A protein surface that mixes hydrophobic side chains with charges, amides and exposed backbone sets a binder two tasks at once: to cover the greasy parts, and to give partners to any polar groups it takes out of water. The site considered here, formed by strands and loops of chloroplastic translation initiation factor IF-1, is such a surface.

The target sequence is: MKKQNLIDMEGIVTESPPNAMFRVCLDNGCQVPTHISGKIRRNYVRILPGDRVKVELSPYDLTKGRITYRFRNKRTSGTQQ

The starting design, a minibinder of 75 residues, is: SNEDRKQAKIFERFFRRLKREYLKAGKKGAKKAYRRLRPFFAFVRATAKSNPNLRKELRKLLKKFRELIRAIENQ

Predicted structure:
């Protein structure tokens, strides 16, 4: 697969079912099963429902994706302590 | 934006690739090609609904997709 043909899209994690297969509601409304990238695993990034993530999809299989980044949506969380 | 334009280009490239694959497929391959077209069409339609910056461009692409399907059905 050529790199320039990959689709990057953001979304919100909706479920964390067994086997570490996360469901993500992409910004276009599509829900896709995703797995985490090796980079996410190696950096001990925990993926939880409600997290905003970047998902990489192959144009040959748009029914699944790969989480490549977790946005830090808590940097404005309002915990003032 | 640059990201929106990049994504629209990727969608158009993939449509052209699917169209080529479909037109090259004999009867044995047509079902497989059509199976890929349906999810792609749905994905692009959903993106057009949710992203006003891409809406016009993606609706043009969806028209081309529908024209392809109609041409195939009419042979």
């Amino acid at each position: 697969m050529k790199k320039q043909n990959l689709i990057d899209m953001e979304g919100i994690v909706t479920e964390s079912p067994p086997n570490a297969m996360f469901r993500v509601c992409l910004d276009n409304g599509c829900q896709v099963p995703t797995h985490i990238s090796g980079k996410i695993r190696r950096n001990y990034v925990r993926i939880l429902p409600g997290d905003r993530v970047k998902v990489e999809l192959s144009p040959y299989d748009l029914t699944k994706g790969r989480i490549t980044y977790r946005f830090r949506n808590k940097r404005t969380s309002g915990t003032q302590q | 934006s640059n990201e929106d334009r990049k994504q629209a280009k990727i969608f158009e490239r993939f449509f052209r690739r699917l169209k080529r694959e479909y037109l090259k497929a004999g009867k044995k391959g047509a079902k497989k090609a059509y199976r890929r077209l349906r999810p792609f069409f749905a994905f692009v339609r959903a993106t057009a609904k949710s992203n006003p910056n891409l809406r016009k461009e993606l609706r043009k692409l969806l028209k081309k997709f529908r024209e392809l399907i109609r041409a195939i059905e009419n042979q």

All structures and outcomes below come from computational prediction, and none has been checked by experiment.

Two binder helices face the target. On helix 1, F11 rests on target I7, while F14, R17 and E21 gather around target Y60. On helix 2, R36 also meets Y60, F40 and F43 cover hydrophobic target residues, and T47 and S50 reach target N28. Each design is compared with the parent sequence, meaning the best one so far.

The first design, F40I+A46I, alters helix 2, where F40 lies against target L62 and A46 grazes target N28 and C30. It is a poorer predicted binder, and no reliable bound arrangement emerges. Isoleucine branches close to the backbone and may fit badly at either position, but the two effects cannot be separated.

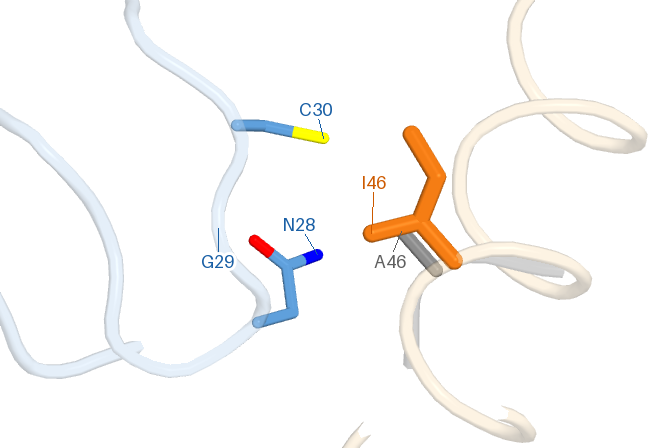
Binder edit A46I beside target N28, G29 and C30, with the old side chain gray, the new one orange and target residues blue. Dashes in these pictures mark polar contacts in a single prediction; the description keeps to bonds found in a majority of the models.

In Q7L+T47I, two polar binder residues become hydrophobic. Q7 lightly brushes target D8 and M9, and T47 hydrogen-bonds to target N28. The design underperforms badly in silico, and its placement is uncertain. Isoleucine lacks threonine's hydroxyl, so losing the bond to N28 is one plausible cause.

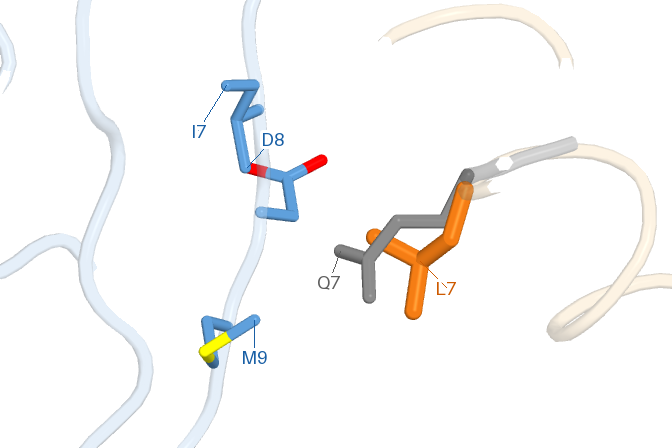
Binder edit Q7L, overlaid on the parent's pose, with target I7, D8 and M9.

F11N+T47N puts asparagine in place of both the binder ring on target I7 and the threonine bonded to target N28. This is predicted to be severely damaging. No dependable complex is available to inspect, but a small amide probably covers I7 poorly, and at position 47 it need not reproduce threonine's bonding geometry.

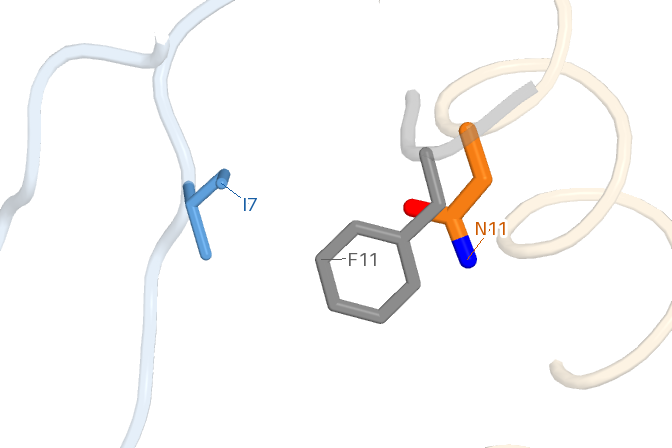
Binder edit F11N, overlaid on the parent's pose, next to target I7.

Next comes F43L+S50N. Binder F43 sits among target M9, L26, N28, C30 and L62, and binder S50 leans on N28. The result is a poorer predicted binder with no clear docking position. Leucine keeps the hydrophobic character but may be too small to span this patch, although the larger residue at 50 could also contribute.

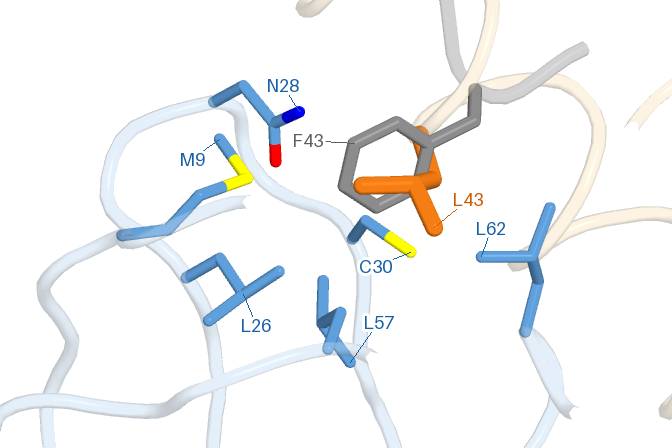
Binder edit F43L among target M9, L26, N28, C30, L57 and L62.

F14E+A46K places a charge on each helix. Binder F14 covers target P59 and Y60, whereas A46 only skims target N28 and C30. The pair is predicted to be tolerated, with about the same result as the parent sequence, and is not kept. E14 still touches P59 but leaves Y60, and K46 settles against N28 and C30, so a gain on one helix may offset a loss on the other.

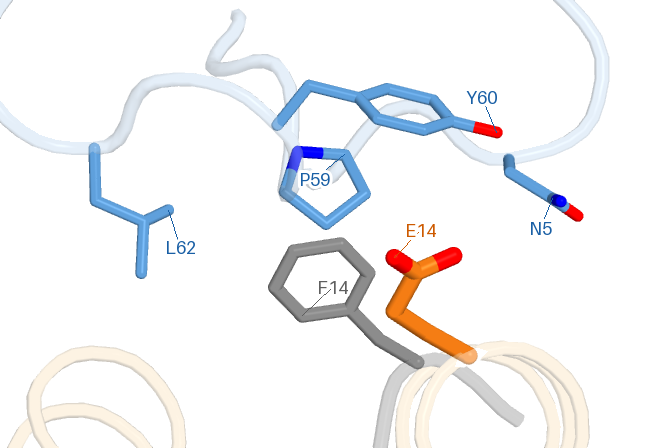
Binder edit F14E near target N5, P59, Y60 and L62.

With R17K+F43H, the edits fall on the binder arginine that lies against and hydrogen-bonds to target Y60, and on the ring over target M9 and L26. In silico, the design underperforms by a wide margin and cannot be placed reliably. Histidine's polar ring probably suits the hydrophobic patch poorly, and lysine lacks arginine's flat head for lying against tyrosine.

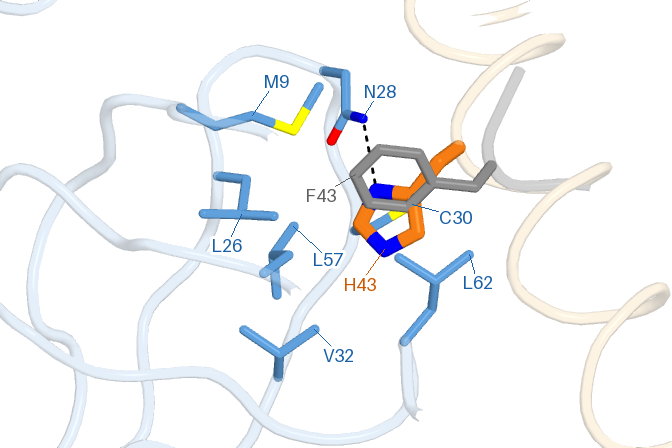
Binder edit F43H with target residues including M9, L26, C30 and L62.

R17Q+E21N replaces the binder's hydrogen-bond partners for target Y60 with shorter, neutral amides. The change is predicted to be damaging, and the bound geometry becomes doubtful. Amides can still form hydrogen bonds, but these may not reach the tyrosine.

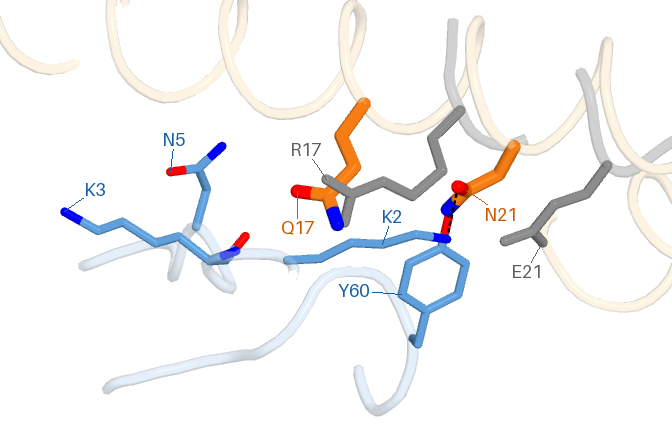
Binder edits R17Q+E21N near target K2, K3, N5 and Y60.

In E21L+A46M, hydrophobic residues replace binder E21, bonded to target Y60, and A46, at the fringe of target N28 and C30. The design performs about as well as the parent sequence in silico, and the parent stays. L21 has no lasting contact, M46 lies on target G29 and C30, and binder R36 gains a hydrogen bond to the Y60 backbone. The E21 bond therefore seems replaceable, at least when other contacts appear.

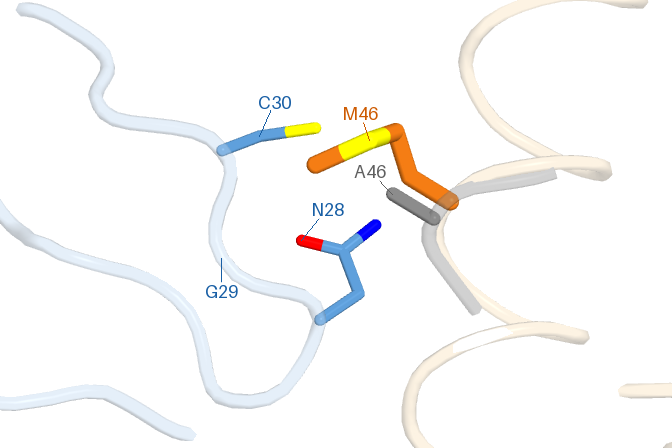
Binder edit A46M beside target N28, G29 and C30.

R13S+T47Y shrinks a binder residue that just reaches target N5 and enlarges the one bonded to target N28. It is a much poorer predicted binder, without a trustworthy fit. A tyrosine ring may be too bulky for the space threonine occupies, though an effect of R13S is not excluded.

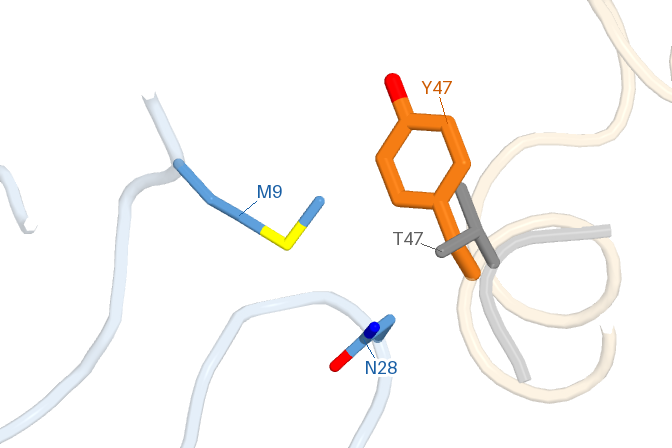
Binder edit T47Y, overlaid on the parent's pose, with target M9 and N28.

R36D+T47I changes binder R36, which rests on target Y60, along with the hydroxyl-bearing partner of target N28. Heavy damage is predicted, and the complex is left unresolved. Short, acidic aspartate is unlikely to cover Y60 as arginine does. Every replacement of T47 so far has accompanied a large loss, which suggests that its size and hydroxyl matter, although it has never changed alone.

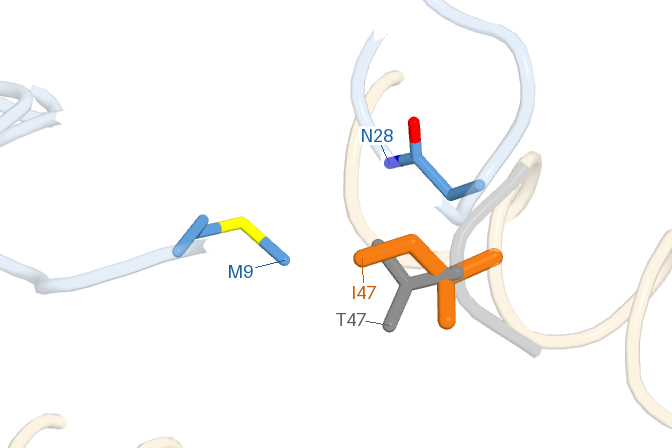
Binder edit T47I next to target M9 and N28.

R17Q+F43K edits a binder contact with target Y60 and the phenylalanine spanning target M9, L26 and their neighbors. This design greatly underperforms in silico, with no convincing placement. Lysine would bring a charge onto a largely nonpolar patch, probably shedding water without finding a compensating partner.

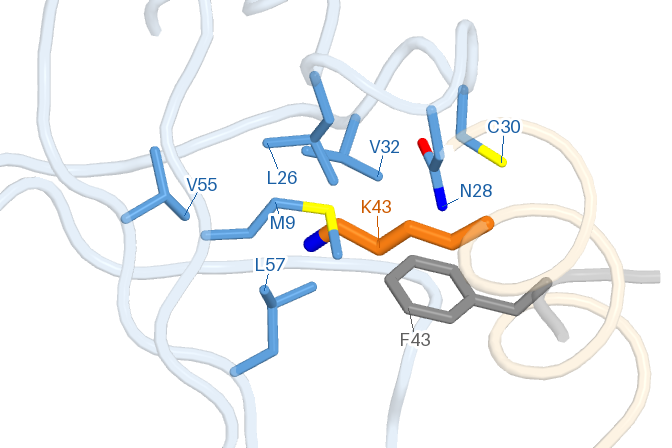
Binder edit F43K, overlaid on the parent's pose, with target residues including M9, L26, C30 and L57.

I10K+A30K introduces two lysines. Binder I10 makes only glancing contact with target I7, and binder A30 has no consistent contact. The design is a far better predicted binder and becomes the parent sequence. K10 forms a salt bridge with target D8 and a hydrogen bond to the backbone of target L6, while K30 stays out of contact. Elsewhere, binder R17 moves its hydrogen bond from target Y60 to N5, L18 meets target Y60, and F40 reaches target P59. Lysine's long reach and positive tip make K10 the likelier explanation, but the edits are not tested separately.

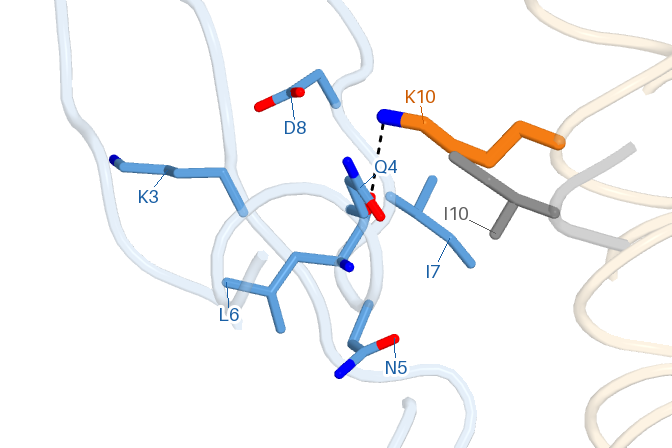
Binder edit I10K alongside the target stretch from K3 to D8.

On this new parent, K10I+F14E replaces the lysine bonded to target L6 and D8 and the ring now lying on target N5, L6, I7 and P59. The combination is predicted to be very damaging and yields no credible pose. Since F14E was tolerated earlier beside A46K, suspicion falls on losing K10's polar bonds, though F14 may matter more in its present surroundings.

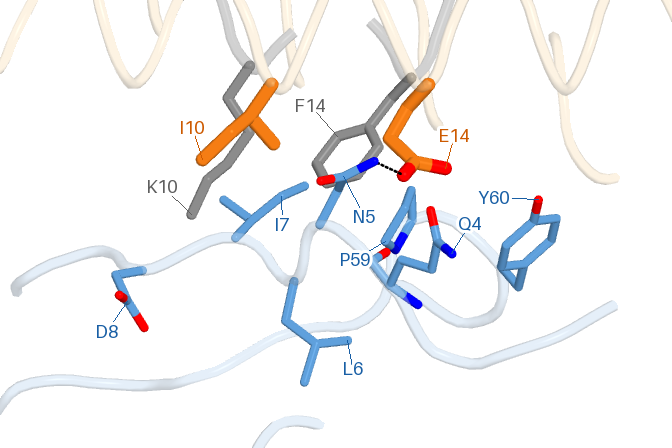
Binder edits K10I+F14E with target Q4 through D8, P59 and Y60.

R13N+F43K alters binder R13, which grazes target Q4, and F43, whose target patch now includes I7. A far poorer predicted binder results, its position on the target undefined. F43K has now accompanied a large loss with two different companion edits, consistent with a penalty for burying charge here.

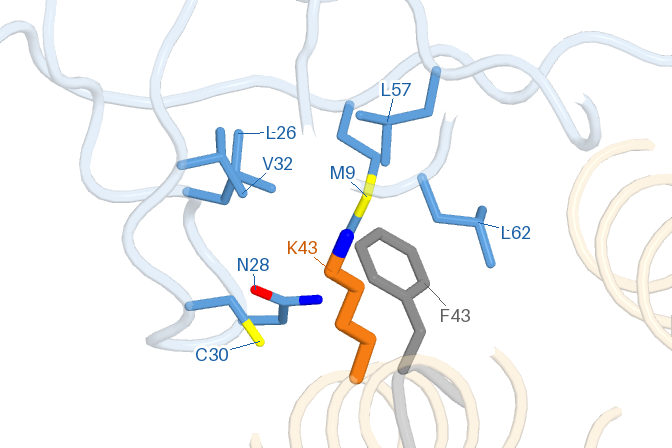
Binder edit F43K amid target residues including M9, L26, C30 and L62.

In R13T+F14W, threonine replaces the binder arginine at the edge of target Q4, and tryptophan replaces the ring on target N5, L6, I7 and P59. The design strongly outperforms the parent sequence in silico, and both edits are carried forward. W14 lies against target L6, P59 and Y60 and hydrogen-bonds to the N5 backbone. T13 has no persistent contact, binder K10 adds packing against target N5 and I7, and binder R17 loses its bond to N5. Tryptophan plausibly helps by combining a broad ring with an NH donor that phenylalanine lacks, although R13T may share the credit.

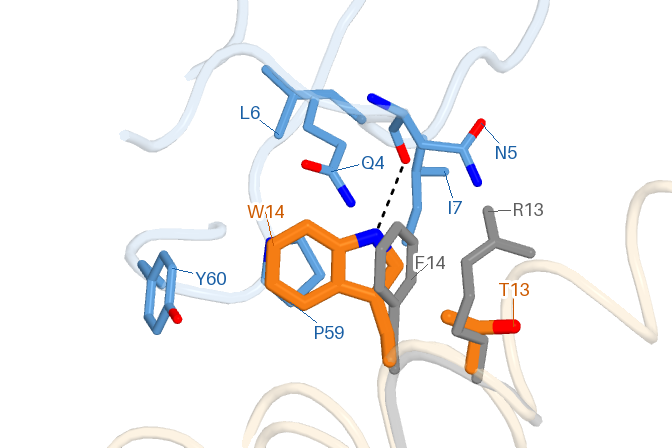
Binder edits R13T+F14W with target Q4 through I7, P59 and Y60.

K10I+W14H changes the binder residues bonded to the target backbone at L6 and N5, the first of which also pairs with target D8. It underperforms sharply in silico. I10 only brushes L6 and I7, with neither polar bond. H14 keeps the bond to N5 and the contact with P59, but loses L6 and Y60. That backbone bond is apparently not enough without the lysine's bonds, the larger ring's coverage, or both.

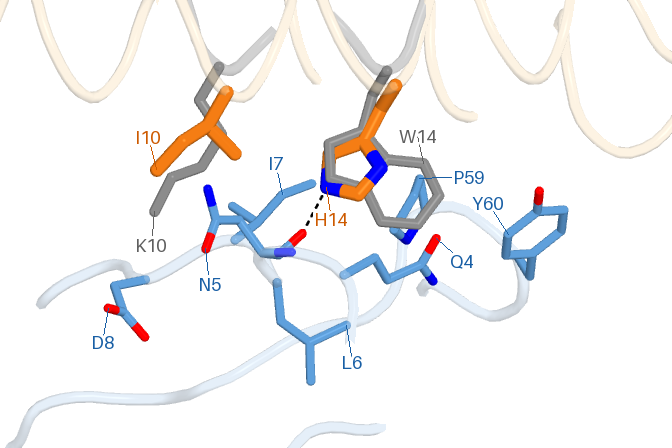
Binder edits K10I+W14H with target Q4 through D8, P59 and Y60.

Q7L+F43S replaces binder Q7, now hydrogen-bonded to the backbone of target D8, and F43, which covers target I7, M9, L26, N28, C30, L57 and L62. The edits are predicted to be highly damaging, leaving no well-defined complex. Serine is probably too small and polar for this patch, and leucine's side chain cannot make glutamine's hydrogen bond.

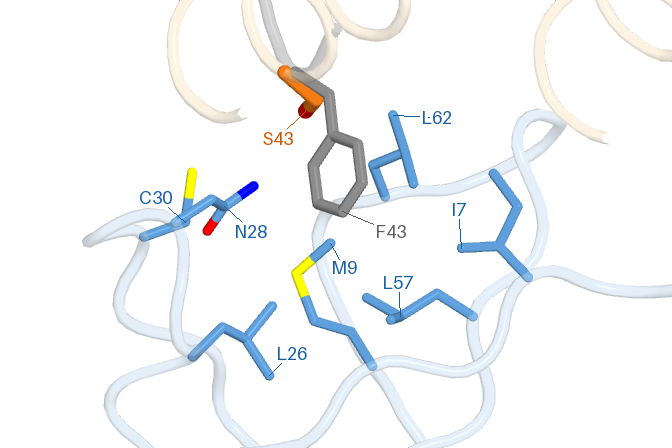
Binder edit F43S, overlaid on the parent's pose, with target residues including I7, M9, L26 and L62.

The best design overall carries I10K+R13T+F14W+A30K. It is a far better predicted binder than the starting design, and its interface is modelled with confidence.

Its sequence is: SNEDRKQAKKFETWFRRLKREYLKAGKKGKKKAYRRLRPFFAFVRATAKSNPNLRKELRKLLKKFRELIRAIENQ

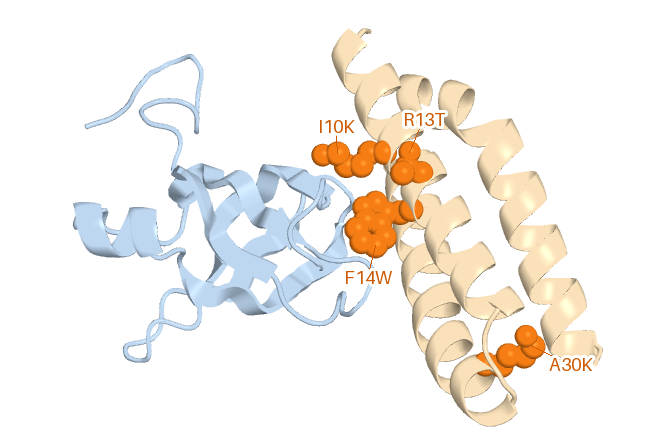
The whole final complex, with the target pale blue, the binder pale orange and the side chains of I10K+R13T+F14W+A30K as orange spheres.

The predictions favor a binder whose first helix pairs with the target's backbone from N5 to D8 while covering nearby hydrophobic groups. That means lysine at binder position 10, reaching both the L6 backbone and the D8 charge, and tryptophan at 14, bonding to the N5 backbone while lying across L6, P59 and Y60. Binder Q7 adds a backbone bond, F11 covers target I7, and L18, E21 and R36 surround target Y60.

On the second helix, they favor phenylalanine at 43 over the target patch around M9 and L26, another at 40 against target P59 and L62, and a compact threonine at 47 bonded to target N28. Binder positions 21 and 46 appear more forgiving. Because the edits come in pairs, each preference is an inference, but the changes to avoid appear to be smaller, polar or charged residues at 43, replacement of the threonine at 47, and a hydrophobic residue at 10, where the target offers a charge and a backbone hydrogen bond.